Scientist: The target is a ribosomal protein N-acetylase, an acetyltransferase from Cyanobacteriota: MRESEALRLQLRQFVAREIETPRLQLRQFKPDDAKELHRIYSHPDSLKYMSNEKPLLWEQTRAVIDSFTEHWKNHNFGVWAIVYKNNQTLIGHCGLKFLANTTEIQIGYLLFKSYWSIGLGTEAASAVLKYGFEIAQLEKIVAIAKPENIASRRVMEKIGMKYEKEAHYYDNDVVYYSIGREAYQLESMRLRFATQKANISSSIPLFLCLG

The starting nanobody is: QVQLQESGGGLVQPGGSLRLSCAASGFPISRNVMYWVRQAPEKGLEWVSTISGDDGITYYKDSVKGRFTVSRDNAKNTLYLQMNSLKPEDAAQYYCAKLQVEWGPGIASFSLKLYRGQGTQVTVSS

Backbone model:
Amino acid sequence: MRESEALRLQLRQFVAREIETPRLQLRQFKPDDAKELHRIYSHPDSLKYMSNEKPLLWEQTRAVIDSFTEHWKNHNFGVWAIVYKNNQTLIGHCGLKFLANTTEIQIGYLLFKSYWSIGLGTEAASAVLKYGFEIAQLEKIVAIAKPENIASRRVMEKIGMKYEKEAHYYDNDVVYYSIGREAYQLESMRLRFATQKANISSSIPLFLCLG
Amino acid sequence: QVQLQESGGGLVQPGGSLRLSCAASGFPISRNVMYWVRQAPEKGLEWVSTISGDDGITYYKDSVKGRFTVSRDNAKNTLYLQMNSLKPEDAAQYYCAKLQVEWGPGIASFSLKLYRGQGTQVTVSS
């Protein structure tokens, strides 16, 4: 019980690593998430977007959560669990990880199919991009896709990323999109001016840097 | 580089025992979920046992529960499978494994890569 209380205090110390959007809460994974995540990973609709294309063992789902948790122990960015506010259900994950063996940082997400096509992927990815530049102080965020993956490329474009080059990663020829901090800051300033024209707001969100 | 090397297999009679070893390098087993899996002729890969990374909790396939014990020696970076009361159905090539989680090609995809060694053969015959 006292170890459980110390863990709760430790999690509270990381509260600035949570993100809230209009419909989503992005929070750290916890061991109790394994059951719902396993249902997501085991569903046939999810399997066709996972590279292994076969059912996960329970222990593989546990390993995914351990991997996400371990990354956060070593960095001020990582992968969040996505919770849909309306029904408090875990619906997937979104986050930032290193690209292959490089120092470049890529963005990715996975959502349960019943939550597709209503903008939740873009909503999560946009919030993660903001965290990456404003809280984690990253210089550049990238994303890759197979050229024929039009859906992924459209999401990359919607969150402000630009095609940069073709490349080869994970044994695939891919298109490589990126956005730098300066480009992000210019887009953020443009949004603030549009908000001031639509309504009066003098508040600037206060961000805490955990570093 | 992640490397896994299994050993300790052999021929035993029904009811016998074997202890398998898996030497790991390139990563600490104490911070990773480790698996024992097996493959018999004409069958796919079958999960046998798991030991979790940080807390060391163990899980077993029902057909081996009570007979097999997974353990590890973090100082030697080595995983073990103690197999008792062996049955003909347990005959297989045994592998230890580590799961790696990475993003795949596509913003809405990721990949699970299973690292395993060459395996060690367990044969059970009367």

All structures and outcomes here are predictions, with no measurements behind them.

What does Ala108→Gln in the binder's CDR3 do? The starting design has no reliable pose, so the alanine's contacts are unknown.

Colleague: It is predicted to be strongly advantageous, and this variant becomes the incumbent. Gln108 lies against target Tyr109, Leu110 and Trp116, and hydrogen-bonds to Trp116 and the Leu111 backbone. A longer side chain probably anchors the loop by reaching this aromatic patch.

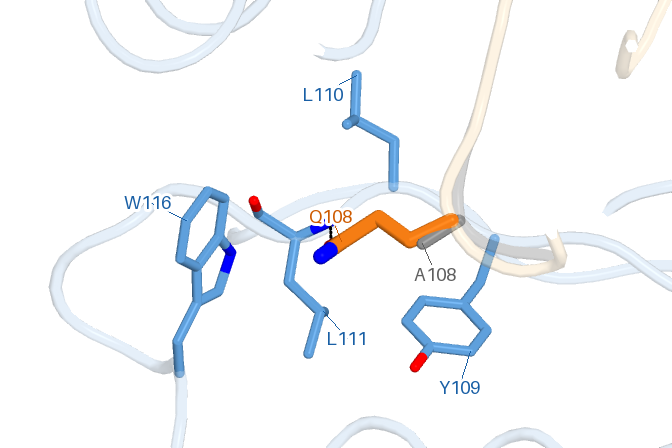
Ala108→Gln, with the old side chain gray, the new one orange, and target Tyr109, Leu110, Leu111 and Trp116 blue. The close-ups each come from a single predicted structure, whose polar contacts are dashed; only those that persist from model to model count as bonds in the text.

Scientist: And Trp103→Phe/Gly106→Asn/Leu114→Glu in CDR3? Trp103 covers target strand residues including His93, Gly95 and Gly108, Gly106 bonds to the target's Ile144 backbone, and Leu114 has no lasting partner.

Colleague: The set is predicted to be advantageous and is carried forward. Phe103 covers much the same surface, Asn106 hydrogen-bonds to target Asn149 and the Lys146 backbone, and Glu114 to target Gln60. Binder Pro105 also gains backbone bonds to target Ala145 and Lys146. These polar links may help, though no substitution can be credited alone.

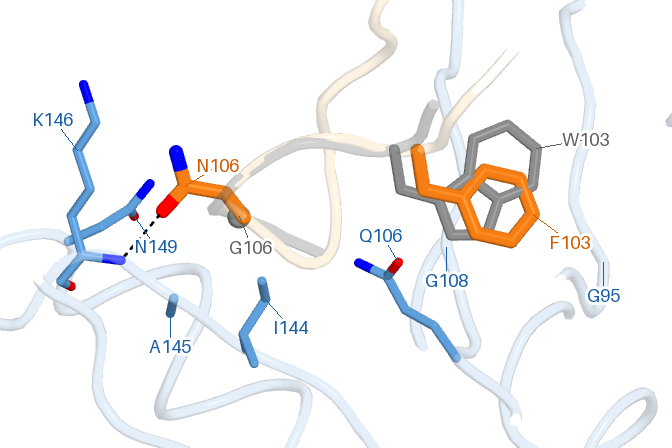
Trp103→Phe/Gly106→Asn near target Gly95, Gly108, Lys146 and Asn149.

Scientist: In CDR2, Asp54 touches target Lys73, and its backbone bonds to target Glu70, bringing like charges close. What about Asp54→Thr?

Colleague: This is predicted to be advantageous, so it stays. Threonine keeps the backbone bond and adds a side-chain bond to Glu70, probably replacing repulsion with a favorable hydroxyl contact.

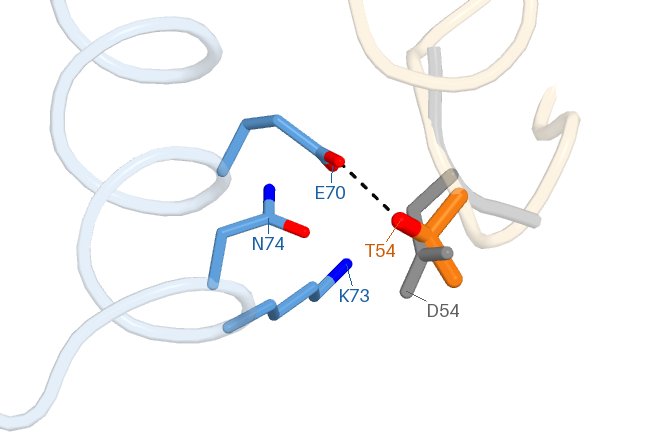
Asp54→Thr beside target Glu70, Lys73 and Asn74.

Scientist: How does Tyr59→Asp/Gln108→Met fare? Tyr59 in CDR2 rests on target Arg62, and Gln108 holds the aromatic patch.

Colleague: The pair is predicted to be tolerated, with no clear gain, so the incumbent stands. Asp59 forms a salt bridge with Arg62. Met108 loses glutamine's hydrogen bonds but contacts target Tyr49, Tyr109 and Trp116. Packing may suffice there, or the substitutions may offset each other.

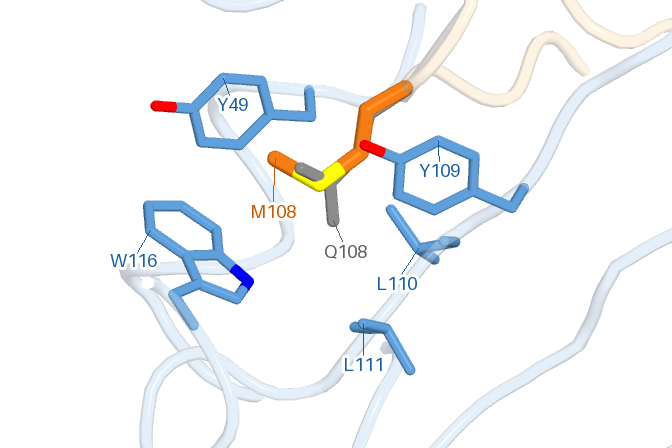
Gln108→Met among target Tyr49, Tyr109 and Trp116.

Scientist: What of Pro105→Ala? This CDR3 proline touches target Lys146, Tyr170 and Asn172.

Colleague: Alanine is predicted to be tolerated, but it is no better and proline remains. The Tyr170 contact goes while the backbone bonds to target Ala145 and Lys146 persist, suggesting the main chain matters more than the ring.

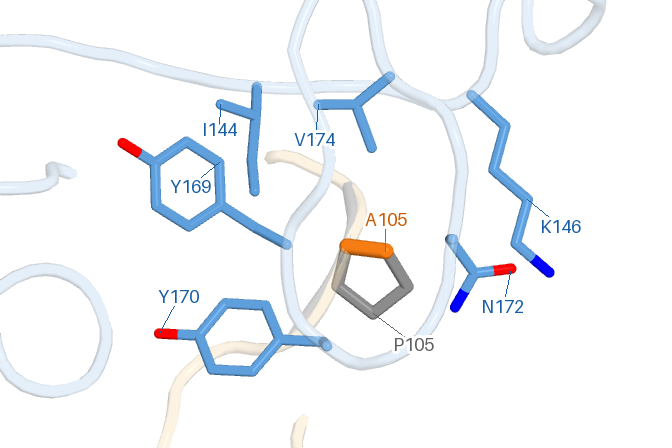
Pro105→Ala near target Lys146, Tyr170 and Asn172.

Scientist: Ser52 in CDR2 has no consistent target contact. Does Ser52→Thr matter?

Colleague: It is predicted to be advantageous and joins the incumbent. Thr52 reaches target Asp66, so the extra methyl group may improve the fit against that helix.

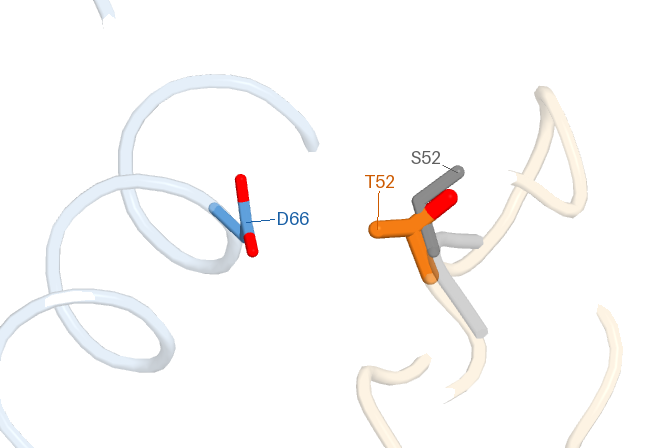
Ser52→Thr beside target Asp66.

Scientist: Consider Arg31→Asn/Gln108→Met/Phe110→Trp. Arg31 in CDR1 grazes target Glu70 and Asn74, Gln108 bonds to target Leu111 and Trp116, and Phe110 in CDR3 sits among target Tyr41, Met50, Val64 and His93.

Colleague: That combination is predicted to be damaging and is dropped. Asn31 remains peripheral, Trp110 adds target Phe68, and Met108 lacks glutamine's hydrogen bonds. Binder Ser109 also loses its backbone bond to target Tyr109. The larger ring may shift the loop, but its effect is not isolated.

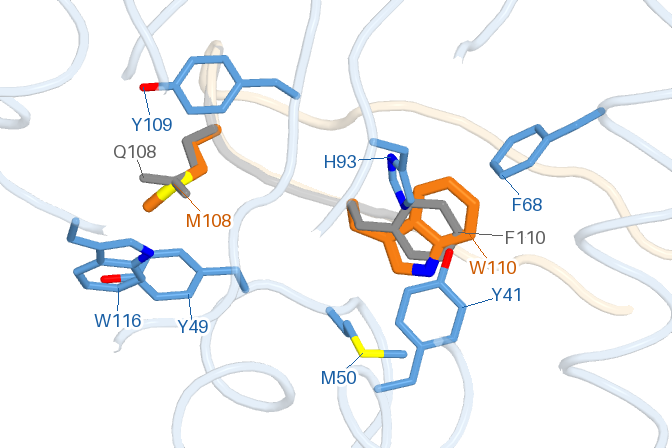
Phe110→Trp/Gln108→Met with target Tyr41, Phe68, Tyr109 and Trp116.

Scientist: And Asn106→Gly/Lys113→Tyr in CDR3? Asn106 bonds to target Lys146 and Asn149, while Lys113 has no stable partner.

Colleague: The incumbent stays, as this variant is predicted to be damaging. Tyr113 only brushes target Tyr170. Gly106 returns to target Ile144, and binder Gly104 and Pro105 lose their backbone bonds. This mirrors the earlier change, suggesting that asparagine helps position the turn.

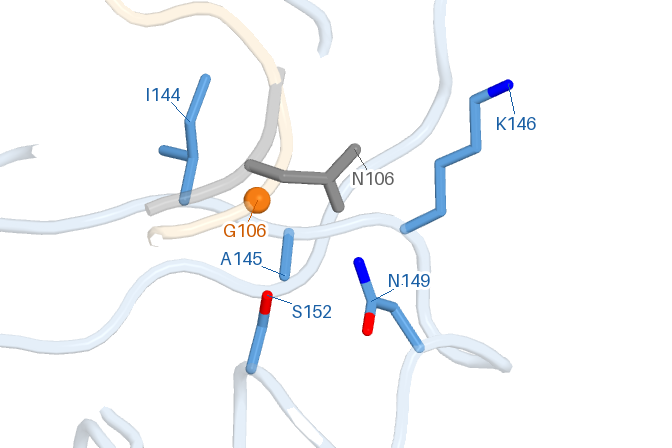
Asn106→Gly near target Ile144, Lys146 and Asn149.

Scientist: Binder Phe103 spans target Val79, Gly95 through Lys97, and Gln106 through Gly108. What happens with Phe103→Leu?

Colleague: It is predicted to be tolerated, about level with the incumbent, which is retained. Leucine gives up Val79, Gly95 and Leu96 but keeps the rest, so a smaller hydrophobic group seems sufficient.

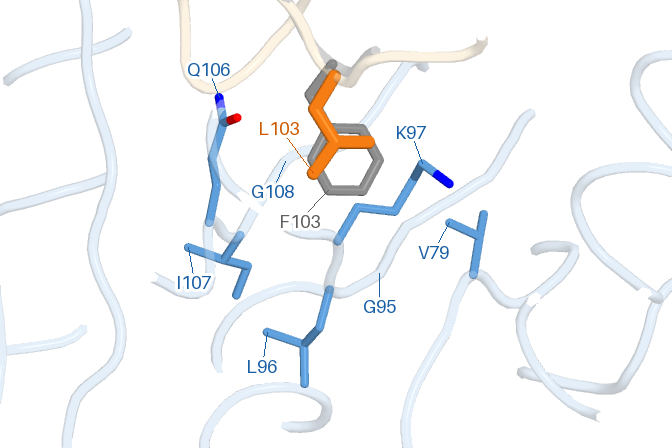
Phe103→Leu against target Val79, Lys97, Gln106 and Gly108.

Scientist: What about Tyr59→Gln/Ile107→Tyr? Tyr59 leans on target Arg62, and the binder's Ile107, in CDR3, nestles among target Ile107, Tyr109, Ala143, Ser152, Val155 and Met156.

Colleague: Together they are predicted to be damaging, and neither is kept. Gln59 hydrogen-bonds to Arg62. Tyr107 occupies the same pocket, but binder Gly104 and Pro105 lose backbone bonds to target Gln106 and Ala145. Its bulk may displace the turn, although Gln59 could contribute.

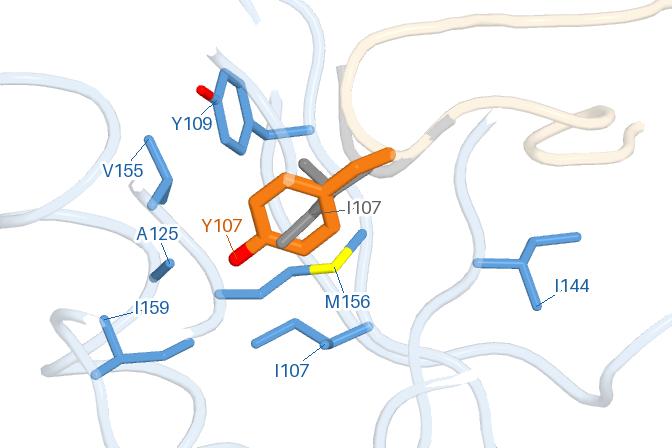
Binder Ile107→Tyr among target Ile107, Tyr109, Val155 and Met156.

Scientist: How about Leu112→Val/Glu114→Val in CDR3? Leu112 touches target Leu56 and Val64 and bonds through its backbone to Ser51, while Glu114 bonds to target Gln60.

Colleague: This pair is predicted to be advantageous, giving a new incumbent. Val112 keeps the packing and moves its backbone bond to target Asn52, and Val114 rests on Gln60. Binder Tyr35 gains target Ala63 and Asp66, while binder Thr52 leaves Asp66. The compact valines may let the nanobody settle differently against the helix.

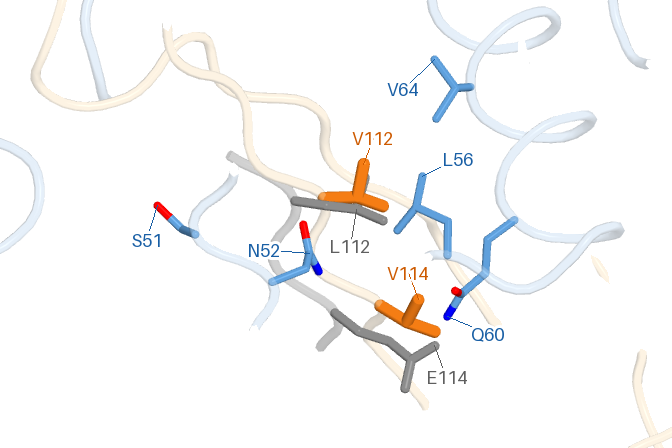
Leu112→Val/Glu114→Val near target Asn52, Leu56, Gln60 and Val64.

Scientist: Glu102 in CDR3 lies against target Tyr170. What does Glu102→Tyr do?

Colleague: It is predicted to be damaging, so glutamate stays. Tyrosine keeps Tyr170 and adds target Ala100, but CDR1 loses contacts with target Ala63, Glu70 and Asn74. Those distant losses may outweigh the local gain.

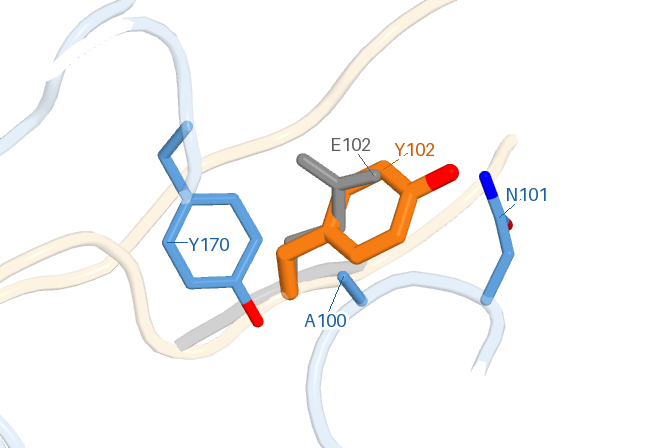
Glu102→Tyr beside target Ala100, Asn101 and Tyr170.

Scientist: Binder Thr52 now only skims target Glu70. And if it reverts, Thr52→Ser?

Colleague: The reversal is predicted to be damaging, and threonine is kept. Serine finds no steady partner, and binder Arg31 loses target Asn74. Both comparisons favor the methyl group, though such sparse contacts do not explain why.

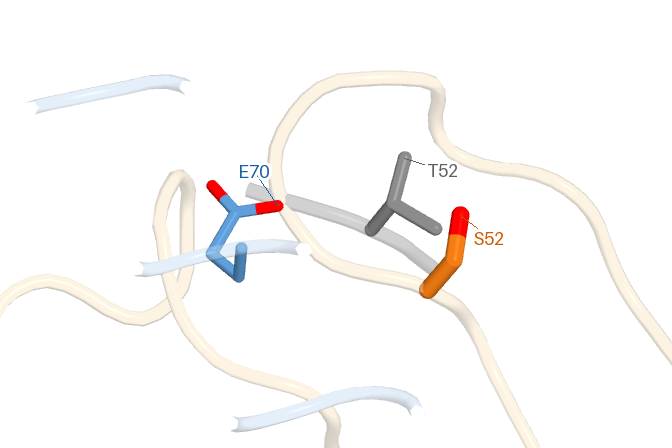
Thr52→Ser near target Glu70.

Scientist: Take Thr54→Met/Leu99→Asn/Gly104→Asp. Thr54 bonds to target Glu70 and Asn74. In CDR3, Leu99 contacts target Gln60, Ala63 and Val64, and the Gly104 backbone bonds to target Gln106.

Colleague: This variant is predicted to be severely damaging and is discarded. No dependable pose emerges, so there are no new contacts to read. Losing a hydroxyl, making a hydrophobic contact polar or crowding a glycine turn could each be responsible.

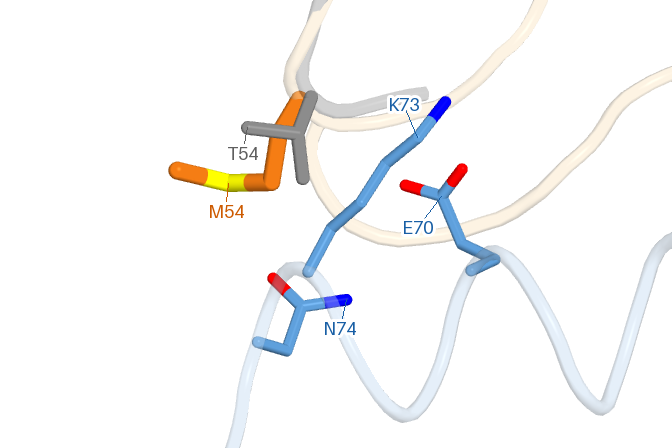
Thr54→Met with target Glu70, Lys73 and Asn74.

Scientist: What of Val33→His/Pro105→Glu/Asn106→Gln? Val33 in CDR1 touches target Asp66 and Glu70, while Pro105 and Asn106 engage target Ala145, Lys146 and Asn149.

Colleague: It is predicted to be strongly damaging, leaving the incumbent in place. His33 and Gln106 retain the old partners, but Glu105 lacks proline's backbone bonds. The tolerated alanine preserves those bonds, so their loss may matter, whichever substitution causes it.

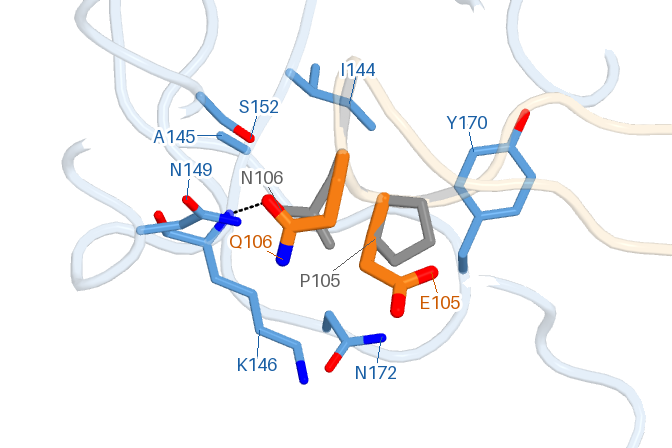
Pro105→Glu/Asn106→Gln near target Ala145, Lys146, Asn149 and Tyr170.

Scientist: And Tyr35→Phe/Asp55→Thr? Tyr35 in CDR1 touches target Ala63 and bonds to Asp66, and Asp55 in CDR2 forms a salt bridge with target Lys73.

Colleague: These are predicted to be damaging together and are not adopted. Phe35 has no persistent contact, and Thr55 touches Lys73 without pairing its charge. Either missing polar interaction could account for the decline.

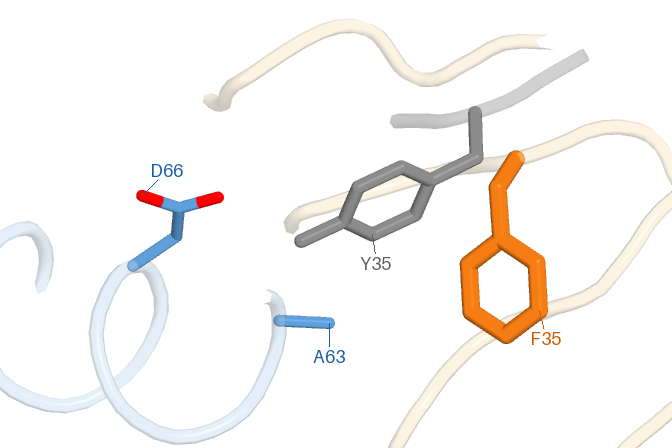
Tyr35→Phe beside target Ala63 and Asp66.

Scientist: Which design ranks best overall?

Colleague: The one carrying Ser52→Thr/Asp54→Thr/Trp103→Phe/Gly106→Asn/Ala108→Gln/Leu112→Val/Leu114→Val, predicted to be far better than the start, with a confidently modelled interface: QVQLQESGGGLVQPGGSLRLSCAASGFPISRNVMYWVRQAPEKGLEWVSTITGTDGITYYKDSVKGRFTVSRDNAKNTLYLQMNSLKPEDAAQYYCAKLQVEFGPNIQSFSVKVYRGQGTQVTVSS

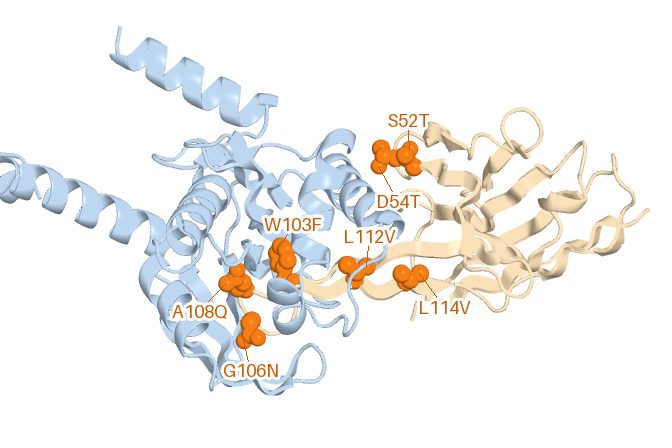
The final complex, with the target pale blue, the binder pale orange and side chains that differ from the start as orange spheres.

Scientist: So what does this target want from a binder?

Colleague: The predictions favor an interface carried mainly by CDR3. Binder position 108 wants a side chain long enough to reach target Tyr109 and Trp116, with glutamine best supported. Hydrophobic packing comes from binder Leu99, Ile107, Phe110, Val112 and Val114, with phenylalanine or leucine at 103. Gly104, proline or alanine at 105, and Asn106 suit a turn that hydrogen-bonds to the target.

Along the target helix from Asp66 to Asn74, they favor binder threonines at 52 and 54, and keeping the Tyr35 hydroxyl together with the Asp55 charge. They disfavor aspartate at 54, serine at 52 and tyrosine at 102. Larger rings at 107 or 110 and changes that disturb the turn's backbone bonds also look best avoided, though that evidence comes only from combined substitutions.